Designing a minibinder for a hemerythrin-like protein

How can a small protein hold on to a surface that mixes oily side chains with charges and exposed backbone? Burying the oily groups is favorable, but any polar group covered along with them needs a partner to replace water. That is the problem posed by this mostly helical site on a hemerythrin-like domain-containing protein from a hydrothermal vent metagenome.

Target sequence: MGFRLDSKFLTGVSWQDRQHRDVMRNITDLFVAIENGDGSEEMLKLLAFLDEYVVVHFHEEEKVMNICHYPPELAHDHMHDHTAFIIVLSQYRVELELDNSIEQIKIIGLSLRDWLEEHMMRMDKKLGVFLTEMAVA

Starting 85-residue binder: SSAEELKEKISSLKVSDDPAERAAQLHDIVEGIKEIGGADEELKELFTEKFPEEGKEILDALEKYGDDDEFEKALIKIFVAIILQ

Nothing here was measured: every structure and every effect on binding comes from a model. Each round modifies the current lead, initially the starting binder, and is compared with it. Substitutions are always in the binder.

Round 1. In the binder's fifth helix, Lys77 hydrogen bonds to the backbone of target Ala137, and Val80 rests against target Cys68, Leu131, Met134 and Ala135. What follows from Lys77Met with Val80Met?

Prediction: Computed binding falls sharply, with no reliable pose. Methionine cannot replace lysine's hydrogen bond and may crowd valine's space.

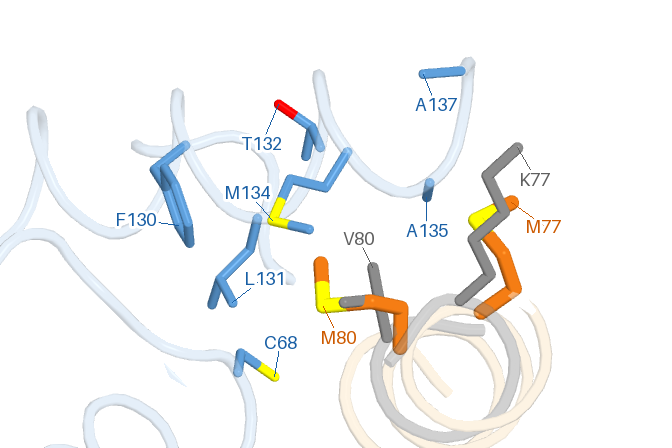
Val80Met and Lys77Met near target Cys68, Leu131, Met134 and Ala137, with old side chains gray, new ones orange and target residues blue. Throughout, dashed lines are the polar contacts of just the one model drawn; the text counts only contacts that most of the models share.

Round 2. Second-helix Ala23 grazes target Ile67, His27 leans on it, and fifth-helix Ile76 meets target Cys68 and His69. How do Ala23Met, His27Val and Ile76Tyr fare together?

Prediction: A large predicted loss leaves the placement uncertain. Tyrosine may be too bulky or valine too short.

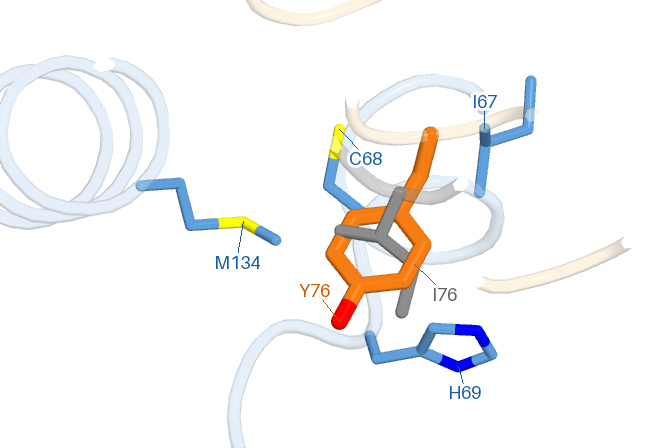
Ile76Tyr beside target Ile67, Cys68, His69 and Met134.

Round 3. Binder Glu21, in the second helix, forms a salt bridge with target Lys63. What does Glu21Lys do, combined with Ala23Val near target Ile67?

Prediction: The variant badly underperforms in silico and docks unconvincingly. Turning attraction into repulsion is the likely cause, though valine may contribute.

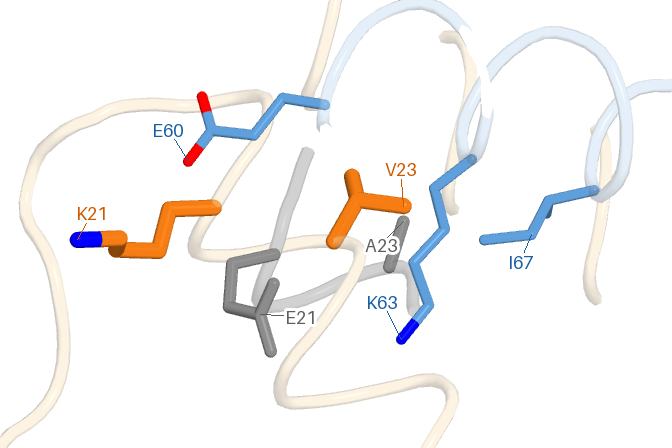
Glu21Lys and Ala23Val near target Glu60, Lys63 and Ile67.

Round 4. What if Ile76Val alone shortens the side chain facing target Cys68 and His69?

Prediction: Computed binding goes up, and this becomes the current lead. Valine keeps both neighbors and adds target Met134, perhaps through a small change in seating.

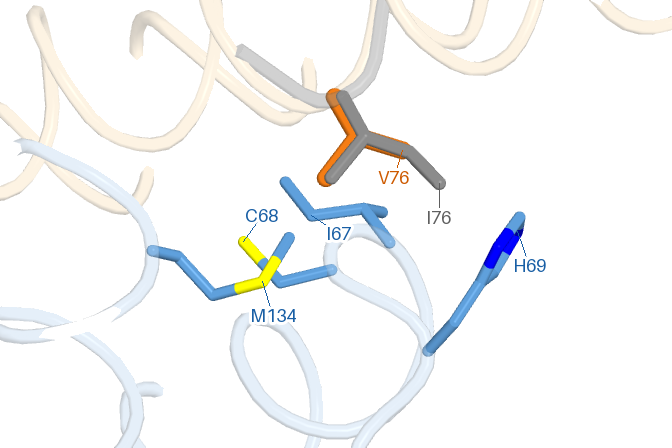
Ile76Val with target Cys68, His69 and Met134.

Round 5. Binder Gly32, in the second helix, and Gly66, in a loop, have no lasting target contact. What comes of Gly32Ala and Gly66Pro, with Val76Ile beside target Cys68, His69 and Met134?

Prediction: The predicted loss is large, and no dependable pose emerges. Proline may deny the loop a shape that flexible glycine allows.

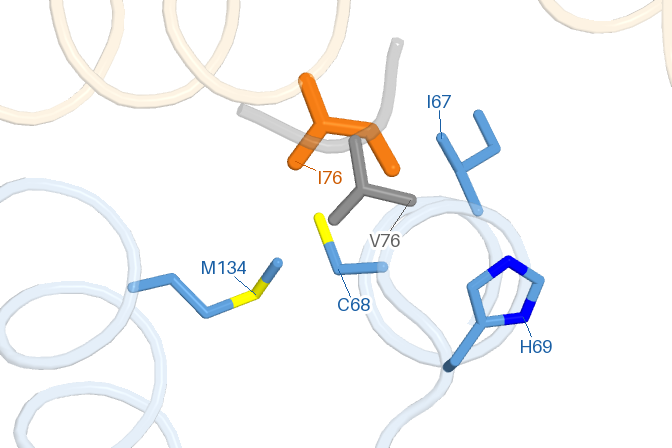
Val76Ile near target Cys68, His69 and Met134.

Round 6. Fifth-helix Glu72 brushes target His69, Ala23 brushes target Ile67, and Lys77 bonds to target Ala137. How do Ala23Val, Glu72Tyr and Lys77Gly compare?

Prediction: Computed binding drops steeply, without a trustworthy pose. Glycine removes lysine's hydrogen bond and may loosen the helix.

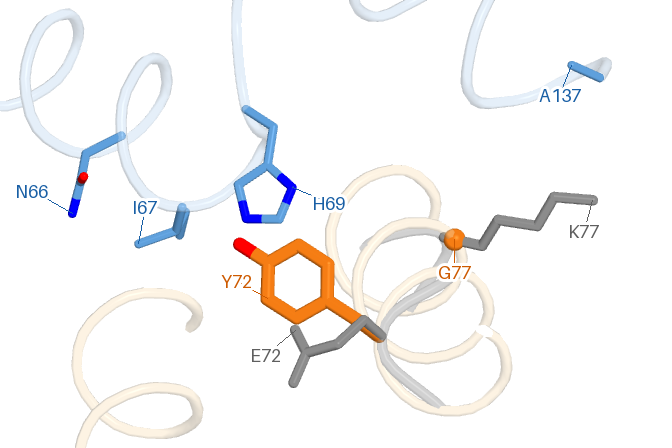
Glu72Tyr and Lys77Gly, drawn on the lead's pose, near target His69 and Ala137.

Round 7. Fifth-helix Ile83 contacts target Trp15, Val64 and Ile67, and its backbone hydrogen bonds to Trp15. What happens with Ile83Gln, plus Glu72Ala near target His69 and Lys77Glu at target Ala137?

Prediction: This set underperforms heavily in silico, its position unresolved. Glutamine brings a polar amide to an oily patch, and glutamate cannot donate lysine's hydrogen bond. Either could be costly.

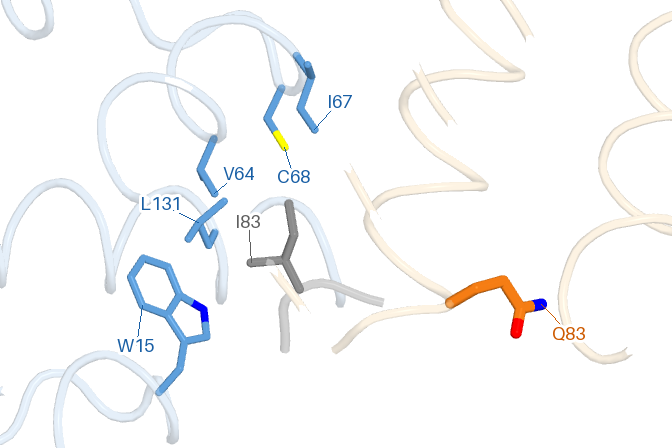
Ile83Gln, drawn on the lead's pose, among target Trp15, Val64 and Ile67.

Round 8. Binder Phe79 lies against target Ile67, between Val76 at target Cys68 and Ile83 at target Trp15. What is the effect of Val76Pro, Phe79Glu and Ile83Val?

Prediction: A large predicted loss follows, with no clear docking. Proline may disrupt the fifth helix, while glutamate puts charge against a hydrocarbon.

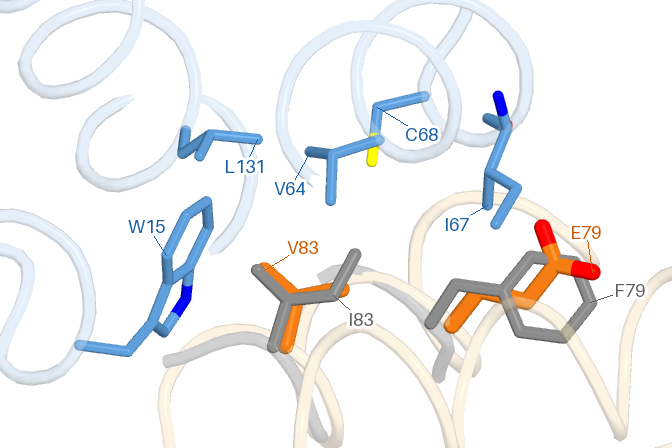
Ile83Val and Phe79Glu near target Trp15, Val64 and Ile67.

Round 9. Second-helix Val30 makes no steady contact, Val76 meets target Cys68, His69 and Met134, and Phe79 covers target Ile67. Where do Val30Ile, Val76Ile and Phe79Tyr lead?

Prediction: Computed binding holds about level, so the lead stays. Ile30 remains off the interface, and Tyr79 only skims target Ile67 and Cys68. Ile76 keeps all of valine's partners, so touching Met134 does not by itself explain round 4.

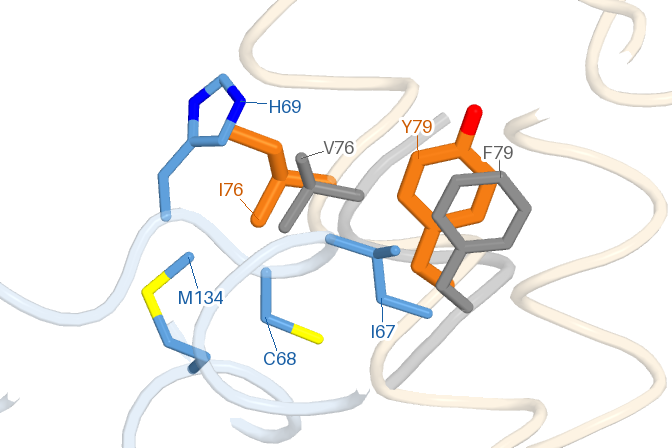
Val76Ile and Phe79Tyr beside target Ile67, Cys68, His69 and Met134.

Round 10. Second-helix Ala20 touches target Glu60, while Val80 sits against target Leu131 and its neighbors. What do Ala20Ser and Val80Gly bring?

Prediction: Computed binding goes far down, and the pose becomes doubtful. Glycine probably leaves a gap. Alongside round 1, this suggests position 80 needs a particular size, though neither substitution came alone.

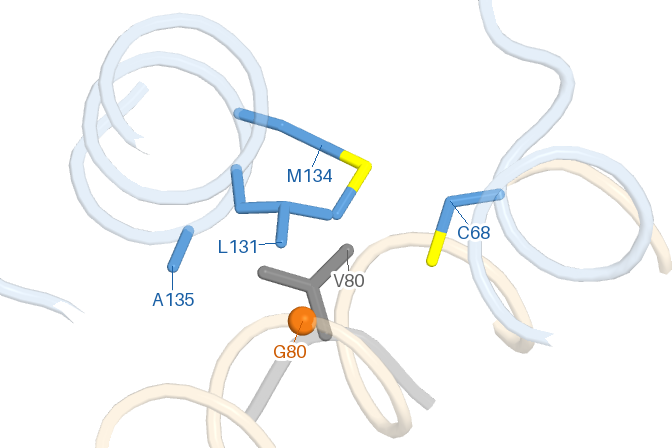
Val80Gly facing target Cys68, Leu131, Met134 and Ala135.

Round 11. His27 rests on target Ile67, loop residue Ala39 lacks steady contact, and Val76 adjoins target Cys68. How does the binder respond to His27Lys, Ala39Gly and Val76Ile?

Prediction: It falls far short in silico, with no settled pose. Since Ile76 was tolerated in round 9, suspicion falls on lysine's charge or the looser loop.

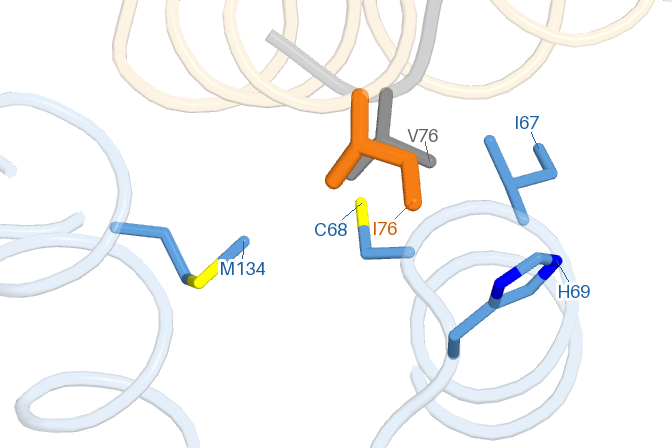
Val76Ile alongside target Ile67, Cys68, His69 and Met134.

Round 12. Ala23 grazes target Ile67, Ile83 lies on target Trp15, Val64 and Ile67, and fifth-helix Leu84 contacts target Val13 and Leu131. What about Ala23Met, Ile83Leu and Leu84Gln?

Prediction: A predicted gain makes this the current lead. Met23 reaches target Val64 and Ile67. Leu83 keeps Trp15 and Val64, pairing backbone to backbone with Trp15, and Gln84 hydrogen bonds through its backbone to target Ser14. Ala20 gains target Trp15 and Lys77 gains target Ala135, while Val80 loses target Cys68 and Met134. Fuller packing and polar pairing may both help, but the credit cannot be divided.

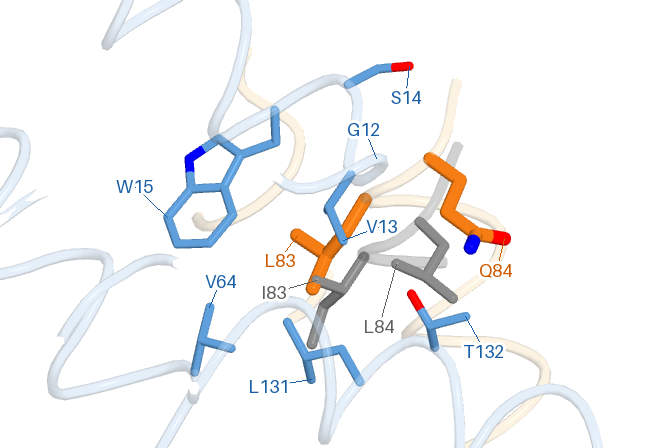
Ile83Leu and Leu84Gln near target Val13, Ser14, Trp15 and Val64.

Round 13. Glu72 was last seen skimming target His69, Lys77 holds target Ala135 and Ala137, and Leu83 meets target Trp15 and Val64. What results from Glu72Met, Lys77Gln and Leu83Phe?

Prediction: Computed binding plunges, leaving no credible pose. The ring may not fit, or glutamine may lack lysine's reach and charge.

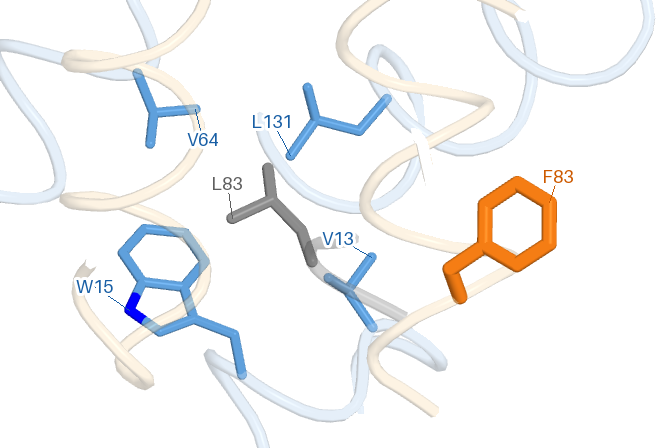
Leu83Phe, drawn on the lead's pose, near target Val13, Trp15, Val64 and Leu131.

Round 14. Ala20 now touches target Trp15 and Glu60, and Val76 touches target Cys68 and Met134. How do Ala20Val and Val76Ile perform?

Prediction: The pair outperforms the current lead in silico and replaces it. Val20 adds target Lys63 and Val64, while Ile76 keeps the same partners. Extra filling at position 20 is the likelier reason.

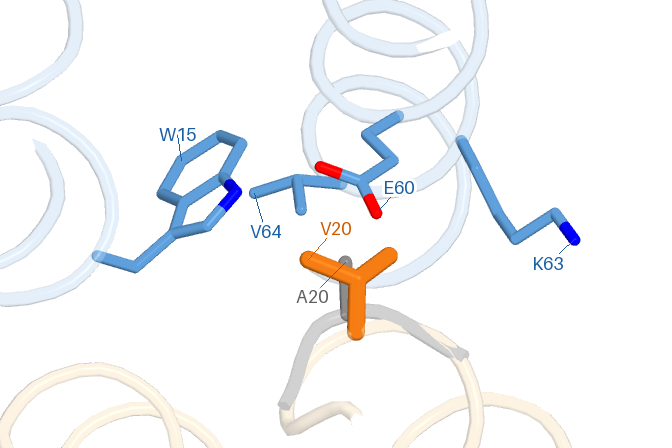
Ala20Val among target Trp15, Glu60, Lys63 and Val64.

Round 15. Binder Asp18, in a loop, sits close to the like-charged target Glu60. Third-helix Phe47 and fifth-helix Asp69 make no steady contact. What do Asp18Thr, Phe47Leu and Asp69Glu change?

Prediction: Computed binding goes up, and all three carry forward. None of the new residues steadily touches the target. Relief of repulsion is plausible, though effects within the binder remain possible.

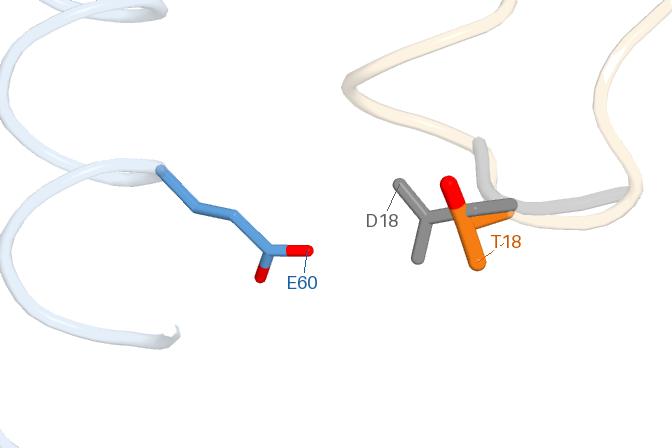
Asp18Thr near target Glu60.

Round 16. His27 contacts target Ile67. Gln84 now rests on target Val13 and hydrogen bonds to the backbone of target Gly12 and to both backbone and side chain of target Ser14. What do His27Tyr and Gln84Leu yield?

Prediction: The result is a predicted loss, so the lead stands. Tyr27 keeps Ile67, and Leu84 lies against target Val13 and Leu131 without glutamine's hydrogen bonds. Nearby contacts shift, and Leu83 loses its backbone-to-backbone pairing with target Trp15. The missing polar network probably matters, although tyrosine may share responsibility.

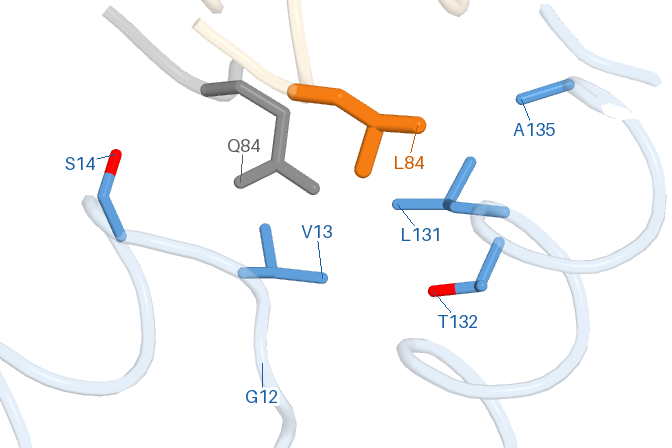
Gln84Leu beside target Gly12, Val13, Ser14 and Leu131.

The best design is the lead from round 15, with a confidently modelled interface and far better predicted binding than the start. It carries Asp18Thr, Ala20Val, Ala23Met, Phe47Leu, Asp69Glu, Ile83Leu and Leu84Gln, with position 76 back to isoleucine.

Final sequence: SSAEELKEKISSLKVSDTPVERMAQLHDIVEGIKEIGGADEELKELLTEKFPEEGKEILDALEKYGDDEEFEKALIKIFVAILQQ

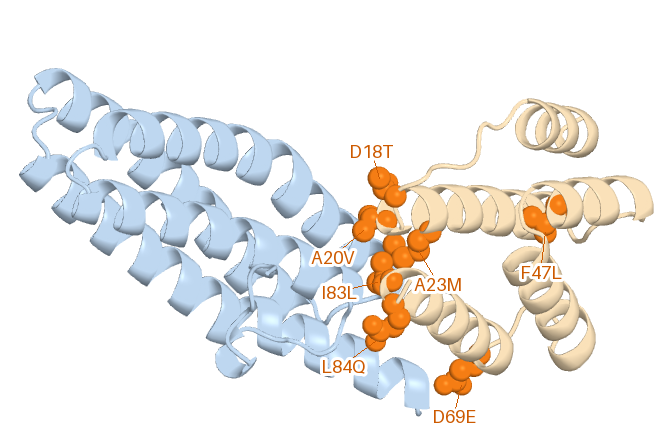
The final complex, with the target pale blue, the binder pale orange and side chains that differ from the start as orange spheres.

What does this target want? The predictions favor well-fitted nonpolar side chains over target Trp15, Val64 and Ile67, supplied by binder Val20, Met23, Phe79 and Leu83, with His27 alongside. They also favor valine or isoleucine at binder position 76, by target Cys68 and Met134, and valine at 80, by target Leu131 and Ala135.

Around that patch, they favor polar partners: Glu21 for target Lys63, Lys77 for the backbone of target Ala137, Gln84 for target Gly12 and Ser14, and a neutral residue at 18 near target Glu60. They disfavor like charges facing each other, charged or polar replacements on the oily patch, resizing position 80, and glycine or proline in the fifth helix. Most of these lessons come from combined substitutions, so each is an inference.